The target is the bacterial large ribosomal subunit protein bL21.

Target sequence: MFAVVKIAGQQFRVQEGDTLYVPRLAANNGDKVEFNEVLLVSSDGKLSLGADVKSIVKAEVLSNLIQGDKVIAYKQKRRKGFRKKHGHRTHYTKIKIDAIA

Starting minibinder: SEDEEVEEYDDLATAMEIEVDDLAAEKNITSPEYGSLLLQAMRKLRKLRRRVKKFKKKAKKKKNKARAAMIIGAIKSLLATLKKLLAKRAKAMQ

A model of the two together, with the target as the first chain:
Amino acid sequence: MFAVVKIAGQQFRVQEGDTLYVPRLAANNGDKVEFNEVLLVSSDGKLSLGADVKSIVKAEVLSNLIQGDKVIAYKQKRRKGFRKKHGHRTHYTKIKIDAIA
Amino acid sequence: SEDEEVEEYDDLATAMEIEVDDLAAEKNITSPEYGSLLLQAMRKLRKLRRRVKKFKKKAKKKKNKARAAMIIGAIKSLLATLKKLLAKRAKAMQ
């Protein structure tokens, strides 16, 4: 059973027991969170979409402050160092999917 | 509003694209016929999502109600087609 859920403006395809990194949430480690923006549910070849979806995704916050790697623009076929950029760090929240109900 | 409805259907189109892409990565499509139709529908859906991006970039009152309705209708039709194709594929795999 899979669901596509919108979390922090991004869509993720998840199933129970999955661990994933999402954009930073306003939550603490160990908090239970629920996501009601479930757009699609797929189970045994049956697919529910939009208004037909009544499921909620329940998750637990495992870690709320994970920084992504600094982005270095290395792709280069040009003559100058646009590739040398001030780096960015994106904060992520690690969550575990407890249930799709 | 038309902007909210376009966004709603763009979200559904994105969710369908994610589902189809993950299914294609995990499993072989059992029938070449259904696989080809699915790919055609997905290509049309991706083109339509690019049109949605252009529609959303128009910040002026140039967001035409008729254009929004055409985009929404096209997305609805493609989602219905994809849902049917996925159901037929699932049945064939039984």

Every structure here is modeled, so each effect on binding is a prediction rather than a measurement.

## Variant 1: D11W and M16I

We begin with two mutations in the binder's first helix, D11W and M16I. D11 forms a salt bridge with target K6, rests against target L39 and hydrogen-bonds through its backbone to target Q11. M16 only grazes the target's L40, L47 and L49.

Predicted binding is sharply reduced, and no reliable bound arrangement emerges. Trading a salt bridge for a bulky ring is a plausible cause, but we cannot separate the two mutations. The starting design remains our best so far, the incumbent.

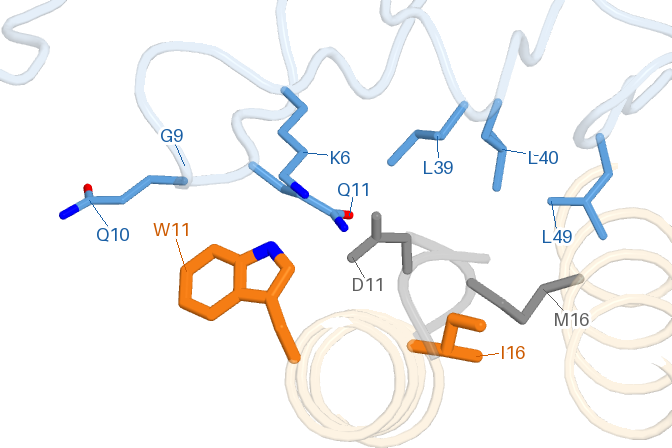
D11W and M16I laid onto the earlier pose, with old side chains gray, new ones orange, and target residues including K6, Q11, L39 and L49 blue. In every panel, a dashed line is a polar contact in that particular model; the description keeps to bonds found in a majority of the models.

## Variant 2: E7W

One helical turn away, E7W replaces a glutamate that has no lasting contact with the target.

Again predicted binding is greatly reduced, and the binder's placement becomes uncertain. The contacts do not explain why. We keep the incumbent.

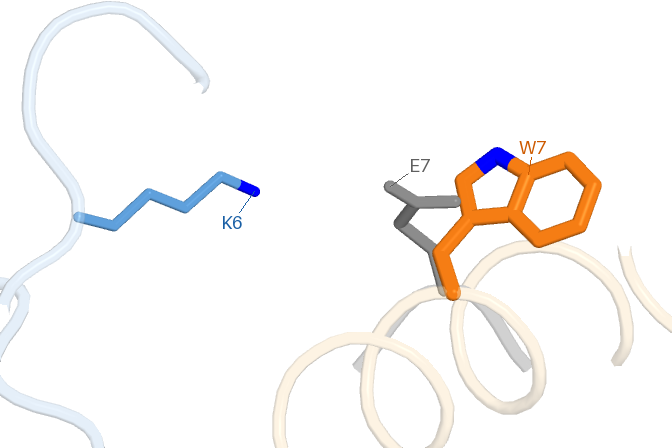
E7W beside target K6.

## Variant 3: E19M

Further along helix 1 comes E19M. This glutamate makes a salt bridge with target R13, hydrogen-bonds to target S42 and leans on target L40.

Predicted binding is improved, making this the new incumbent. Methionine gives up both polar interactions and lies against the target's F2 and L40, a hydrophobic patch that probably suits it better than a charge. Elsewhere, binder E7 gains a salt bridge to target K6, and binder M16 and L79 gain packing while L12 and I18 lose some.

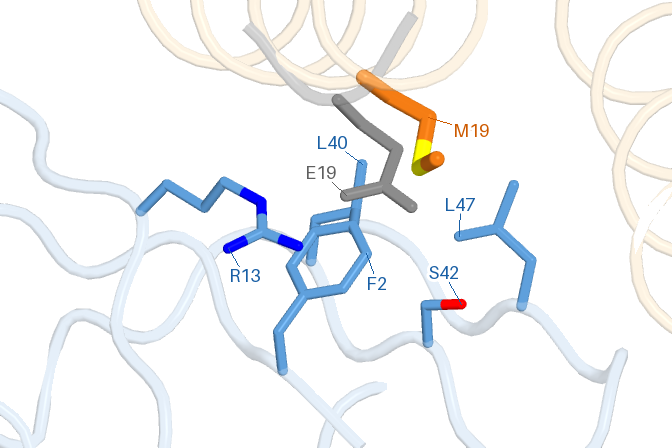
E19M among target F2, R13, L40, S42 and L47.

## Variant 4: D11T

Now take D11T alone. The aspartate pairs with target K6, but it also sits near a like charge, target E37. Which matters more?

The result is reduced predicted binding, so D11 stays. Threonine keeps the contacts with target Q11 and L39 but loses K6, and binder A15 slips off target L40. The salt bridge seems to outweigh any repulsion.

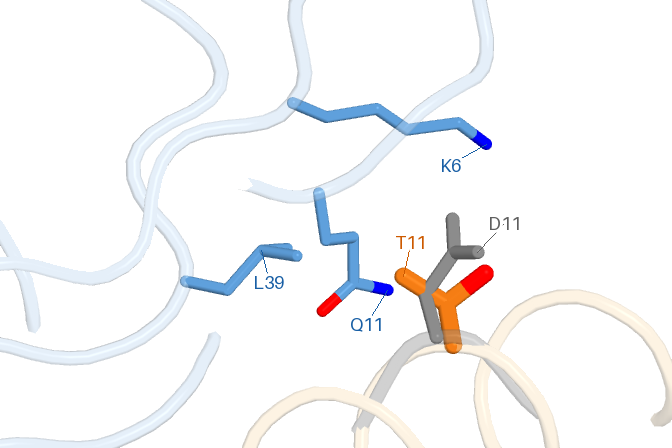
D11T with target K6, Q11 and L39.

## Variant 5: T14I and D22E

Next is a pair in helix 1, T14I and D22E. T14 rests on target Q11, while D22 touches target F2 and forms a salt bridge with target R13.

Together they reduce predicted binding, and neither is carried forward. I14 still meets Q11, and E22 keeps R13 but leaves F2. Packing shifts elsewhere, and binder E7 loses its bridge to target K6. Isoleucine may be a poorer neighbor for a polar glutamine, though this variant cannot isolate that.

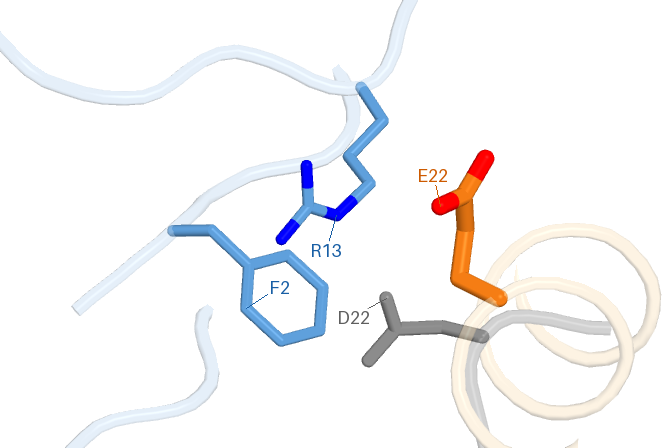
D22E alongside target F2 and R13.

## Variant 6: R51K

In helix 2, R51K exchanges one positive side chain for another at a position with no persistent target contact.

Predicted binding is essentially unchanged. The lysine does not engage the target either, which is presumably why. The incumbent stands.

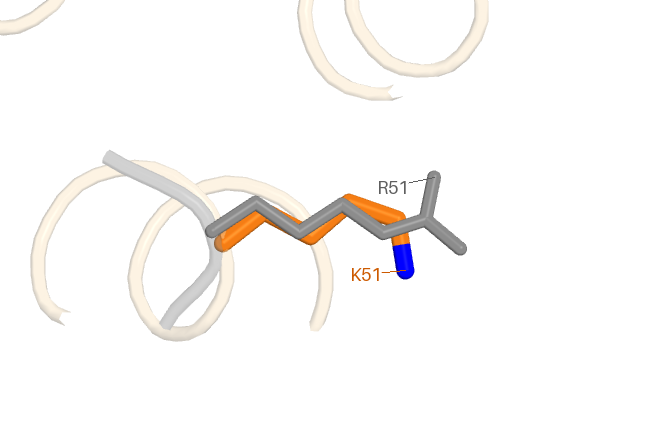
R51K, with no target residue near enough to draw.

## Variant 7: L86M

Let's move to helix 3 and L86M. The leucine sits against the target's G45 and L47.

This leaves predicted binding about the same, so we retain L86. Methionine keeps both neighbors and also reaches target S42 and K46. Notice that touching more of the target need not bring a benefit.

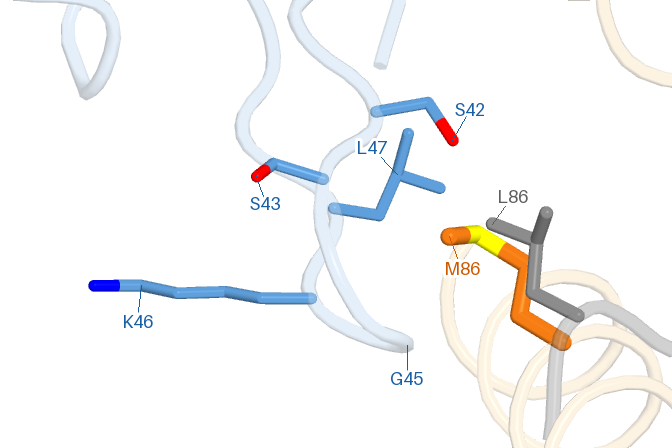
L86M near target S42, S43, G45, K46 and L47.

## Variant 8: D11L

Back in helix 1, D11L replaces the acidic partner of target K6 with a hydrophobic side chain of similar shape.

Predicted binding is reduced by a wide margin, and the variant is dropped. Leucine fits against target K6, Q11 and L39 and preserves the backbone hydrogen bond, but it cannot form a salt bridge. As with threonine, the missing charge is the likely problem.

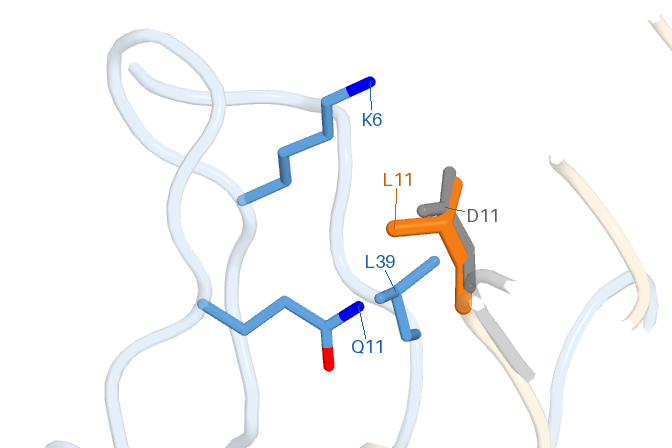
D11L against target K6, Q11 and L39.

## Variant 9: D11V and L79Y

Here D11V is combined with L79Y. D11 contacts the target's K6, Q11 and L39, while L79, in helix 3, lies on the target's L47 and L49.

We see strongly reduced predicted binding and keep neither mutation. Valine retains only L39. Tyrosine holds both leucine contacts and adds a hydrogen bond to the backbone of target L47. The earlier variants cast suspicion on D11V, but the tyrosine's own effect is unknown.

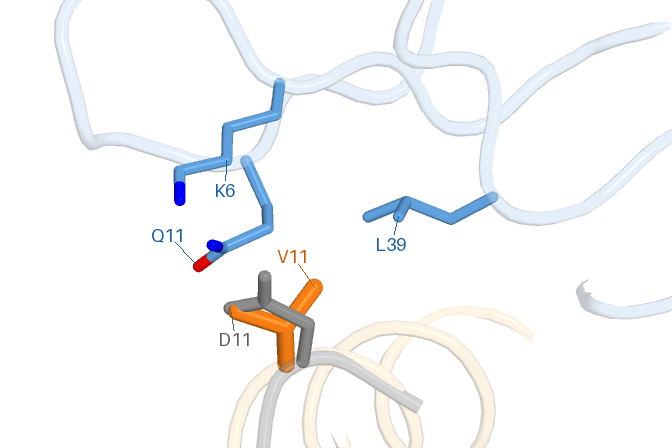
D11V with target K6, Q11 and L39.

## Variant 10: L86Y

What about an aromatic ring where binder L86 meets target G45 and L47? That is L86Y.

Predicted binding is reduced, leaving the incumbent in place. Tyrosine abandons both neighbors for target F2. Binder L82 also loses target L47, and binder A15 loses target L40. Perhaps the rigid ring cannot settle where leucine and methionine can.

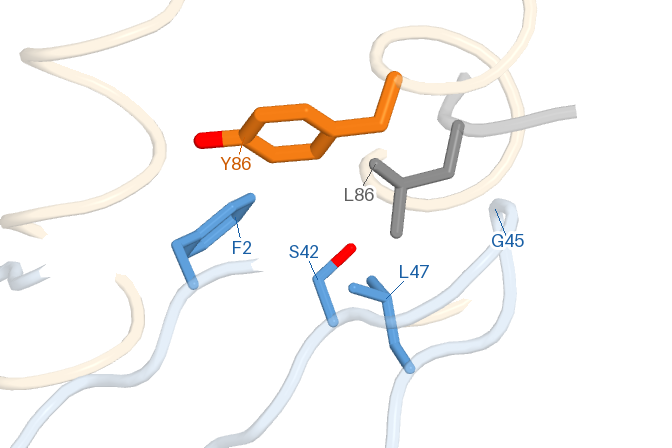
L86Y with target F2, S42, G45 and L47.

## Variant 11: A15M

A15M lengthens a side chain in helix 1. The alanine nestles among target V4, L39 and L40, with its backbone hydrogen-bonded to target Q11.

Predicted binding is drastically reduced, with no dependable placement of the binder. Methionine is hydrophobic like that patch, so the likely trouble is size: the helix may lie too close to admit it. Alanine stays.

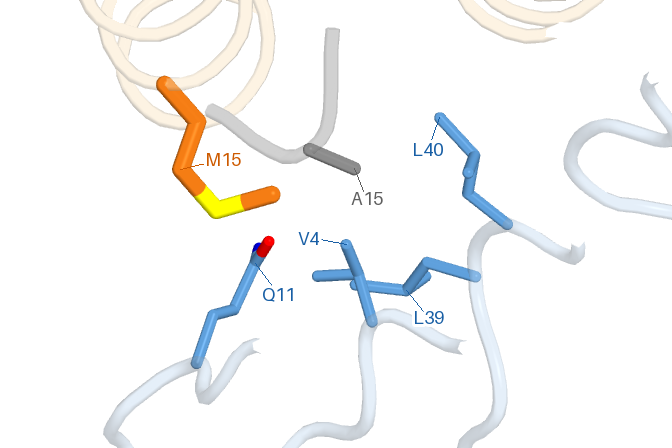
A15M laid onto the earlier pose, amid target V4, Q11, L39 and L40.

## Variant 12: D22E and K83N

D22E returns, this time with K83N. D22 touches target F2 and pairs with target R13, and K83, in helix 3, rests on target L47.

With this pair, predicted binding is improved, and both join E19M in the incumbent. E22 keeps only the salt bridge, while the N83 amide hydrogen-bonds to the backbone of target L47. That bond is a tempting explanation, especially as D22E fared poorly alongside T14I, but neither mutation is tested alone.

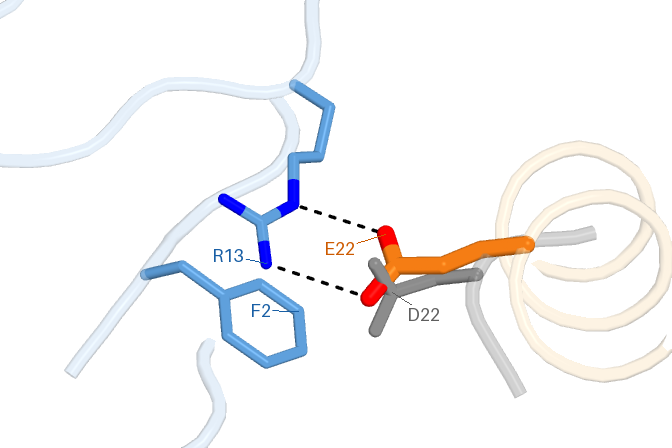
D22E next to target F2 and R13.

## Variant 13: M19E and A25K

M19E restores the original glutamate where methionine meets target F2 and L40. With it comes A25K, at a helix 1 position that makes no regular target contact.

Predicted binding is severely reduced, and the model finds no convincing complex. Returning a charge to the hydrophobic patch probably hurts, consistent with variant 3, although A25K may contribute. Both are discarded.

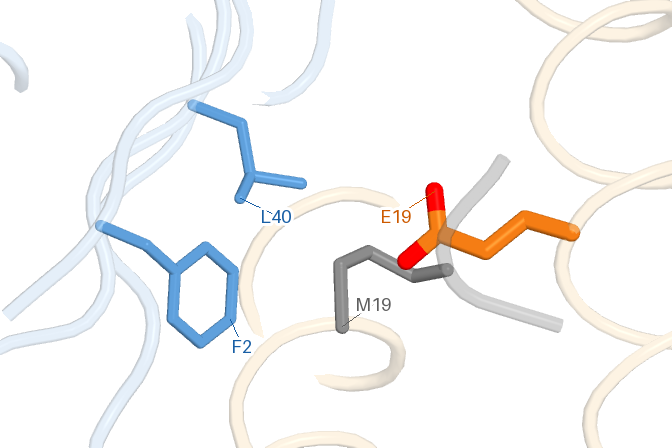
M19E laid onto the earlier pose, by target F2 and L40.

## Variant 14: I75L

In helix 3, I75L moves the branch point of a side chain that just brushes target L49.

There is no appreciable change in predicted binding. Leucine sits more fully against L49, but that contact apparently adds little, and we keep I75.

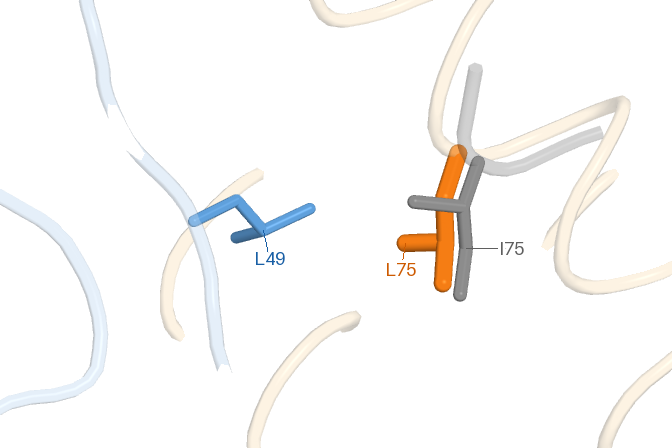
I75L beside target L49.

## Variant 15: E7D

E7D shortens the helix 1 glutamate that, in the incumbent, forms a salt bridge with target K6.

Predicted binding is much the same, so E7 remains. The aspartate makes no stable target contact, suggesting that this bridge, unlike the one from binder D11, is dispensable.

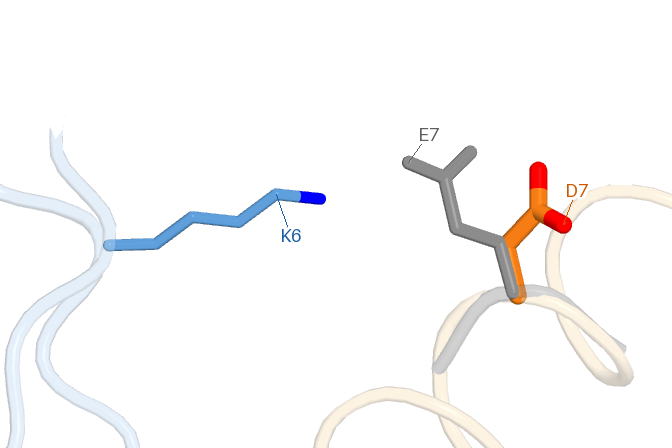
E7D near target K6.

## Variant 16: I18T

I18T puts a smaller, more polar residue in helix 1, where isoleucine lies across target V4, Q11 and R13.

Predicted binding is improved, and this becomes the incumbent. Threonine keeps V4 and R13 and releases Q11, and the binder shifts on the target. Binder M16 now reaches target L47, M19 reaches target S42, and E22 reaches target F2. Meanwhile binder L79, L82 and N83 lose their hold on L47, hydrogen bond included. The smaller side chain may let helix 1 seat more snugly.

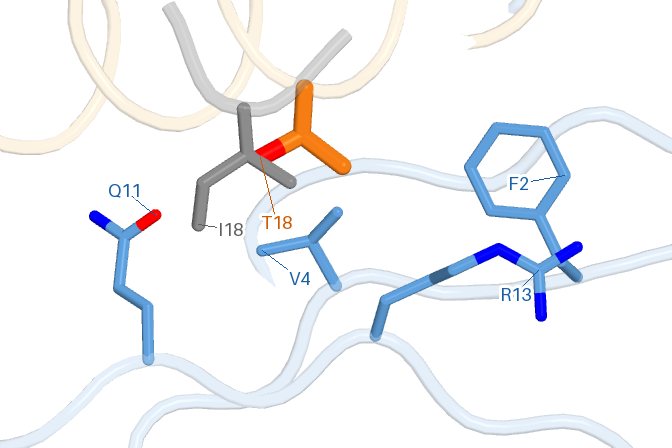
I18T among target F2, V4, Q11 and R13.

## What this target wants

The best design overall carries I18T, E19M, D22E and K83N. Its predicted binding is greatly improved over the start, and its interface is modeled with confidence.

Final sequence: SEDEEVEEYDDLATAMETMVDELAAEKNITSPEYGSLLLQAMRKLRKLRRRVKKFKKKAKKKKNKARAAMIIGAIKSLLATLNKLLAKRAKAMQ

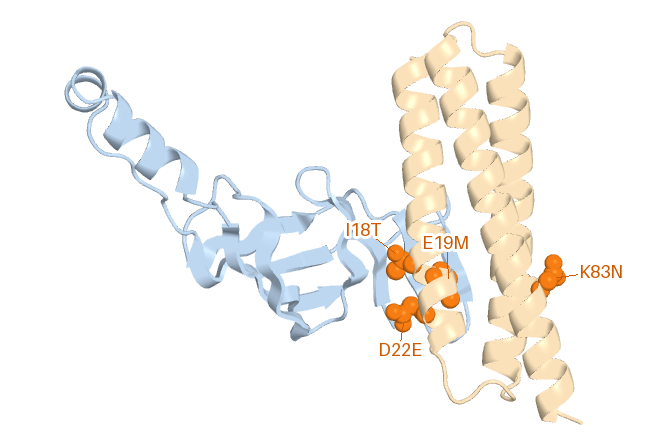
The final complex, with the target pale blue, the binder pale orange, and side chains that differ from the start as orange spheres.

The predictions favor a binder whose first helix lies along the target's strands, with a hydrophobic center flanked by acids. At the center, they favor a small alanine at 15 against target V4, L39 and L40, threonine over isoleucine at 18, and methionine over glutamate at 19, against target F2 and L40. On the flanks, aspartate at 11 pairs with target K6, and an acid at 22 pairs with target R13.

Binder L12 and M16 together cover the target's L47 and L49. In the final model, helix 2 contributes as well: E33 and Q40 hydrogen-bond to the target backbone, L37 meets target G45, and K44 pairs with target D52, though no variant tests these positions.

The predictions argue against removing the charge at 11, crowding position 15, and placing tryptophan at 7 or tyrosine at 86. Extra contacts from positions 75 and 86 bring no clear gain. What they seem to favor most is a well-seated first helix, with each side chain matched in size and charge to the surface beneath it.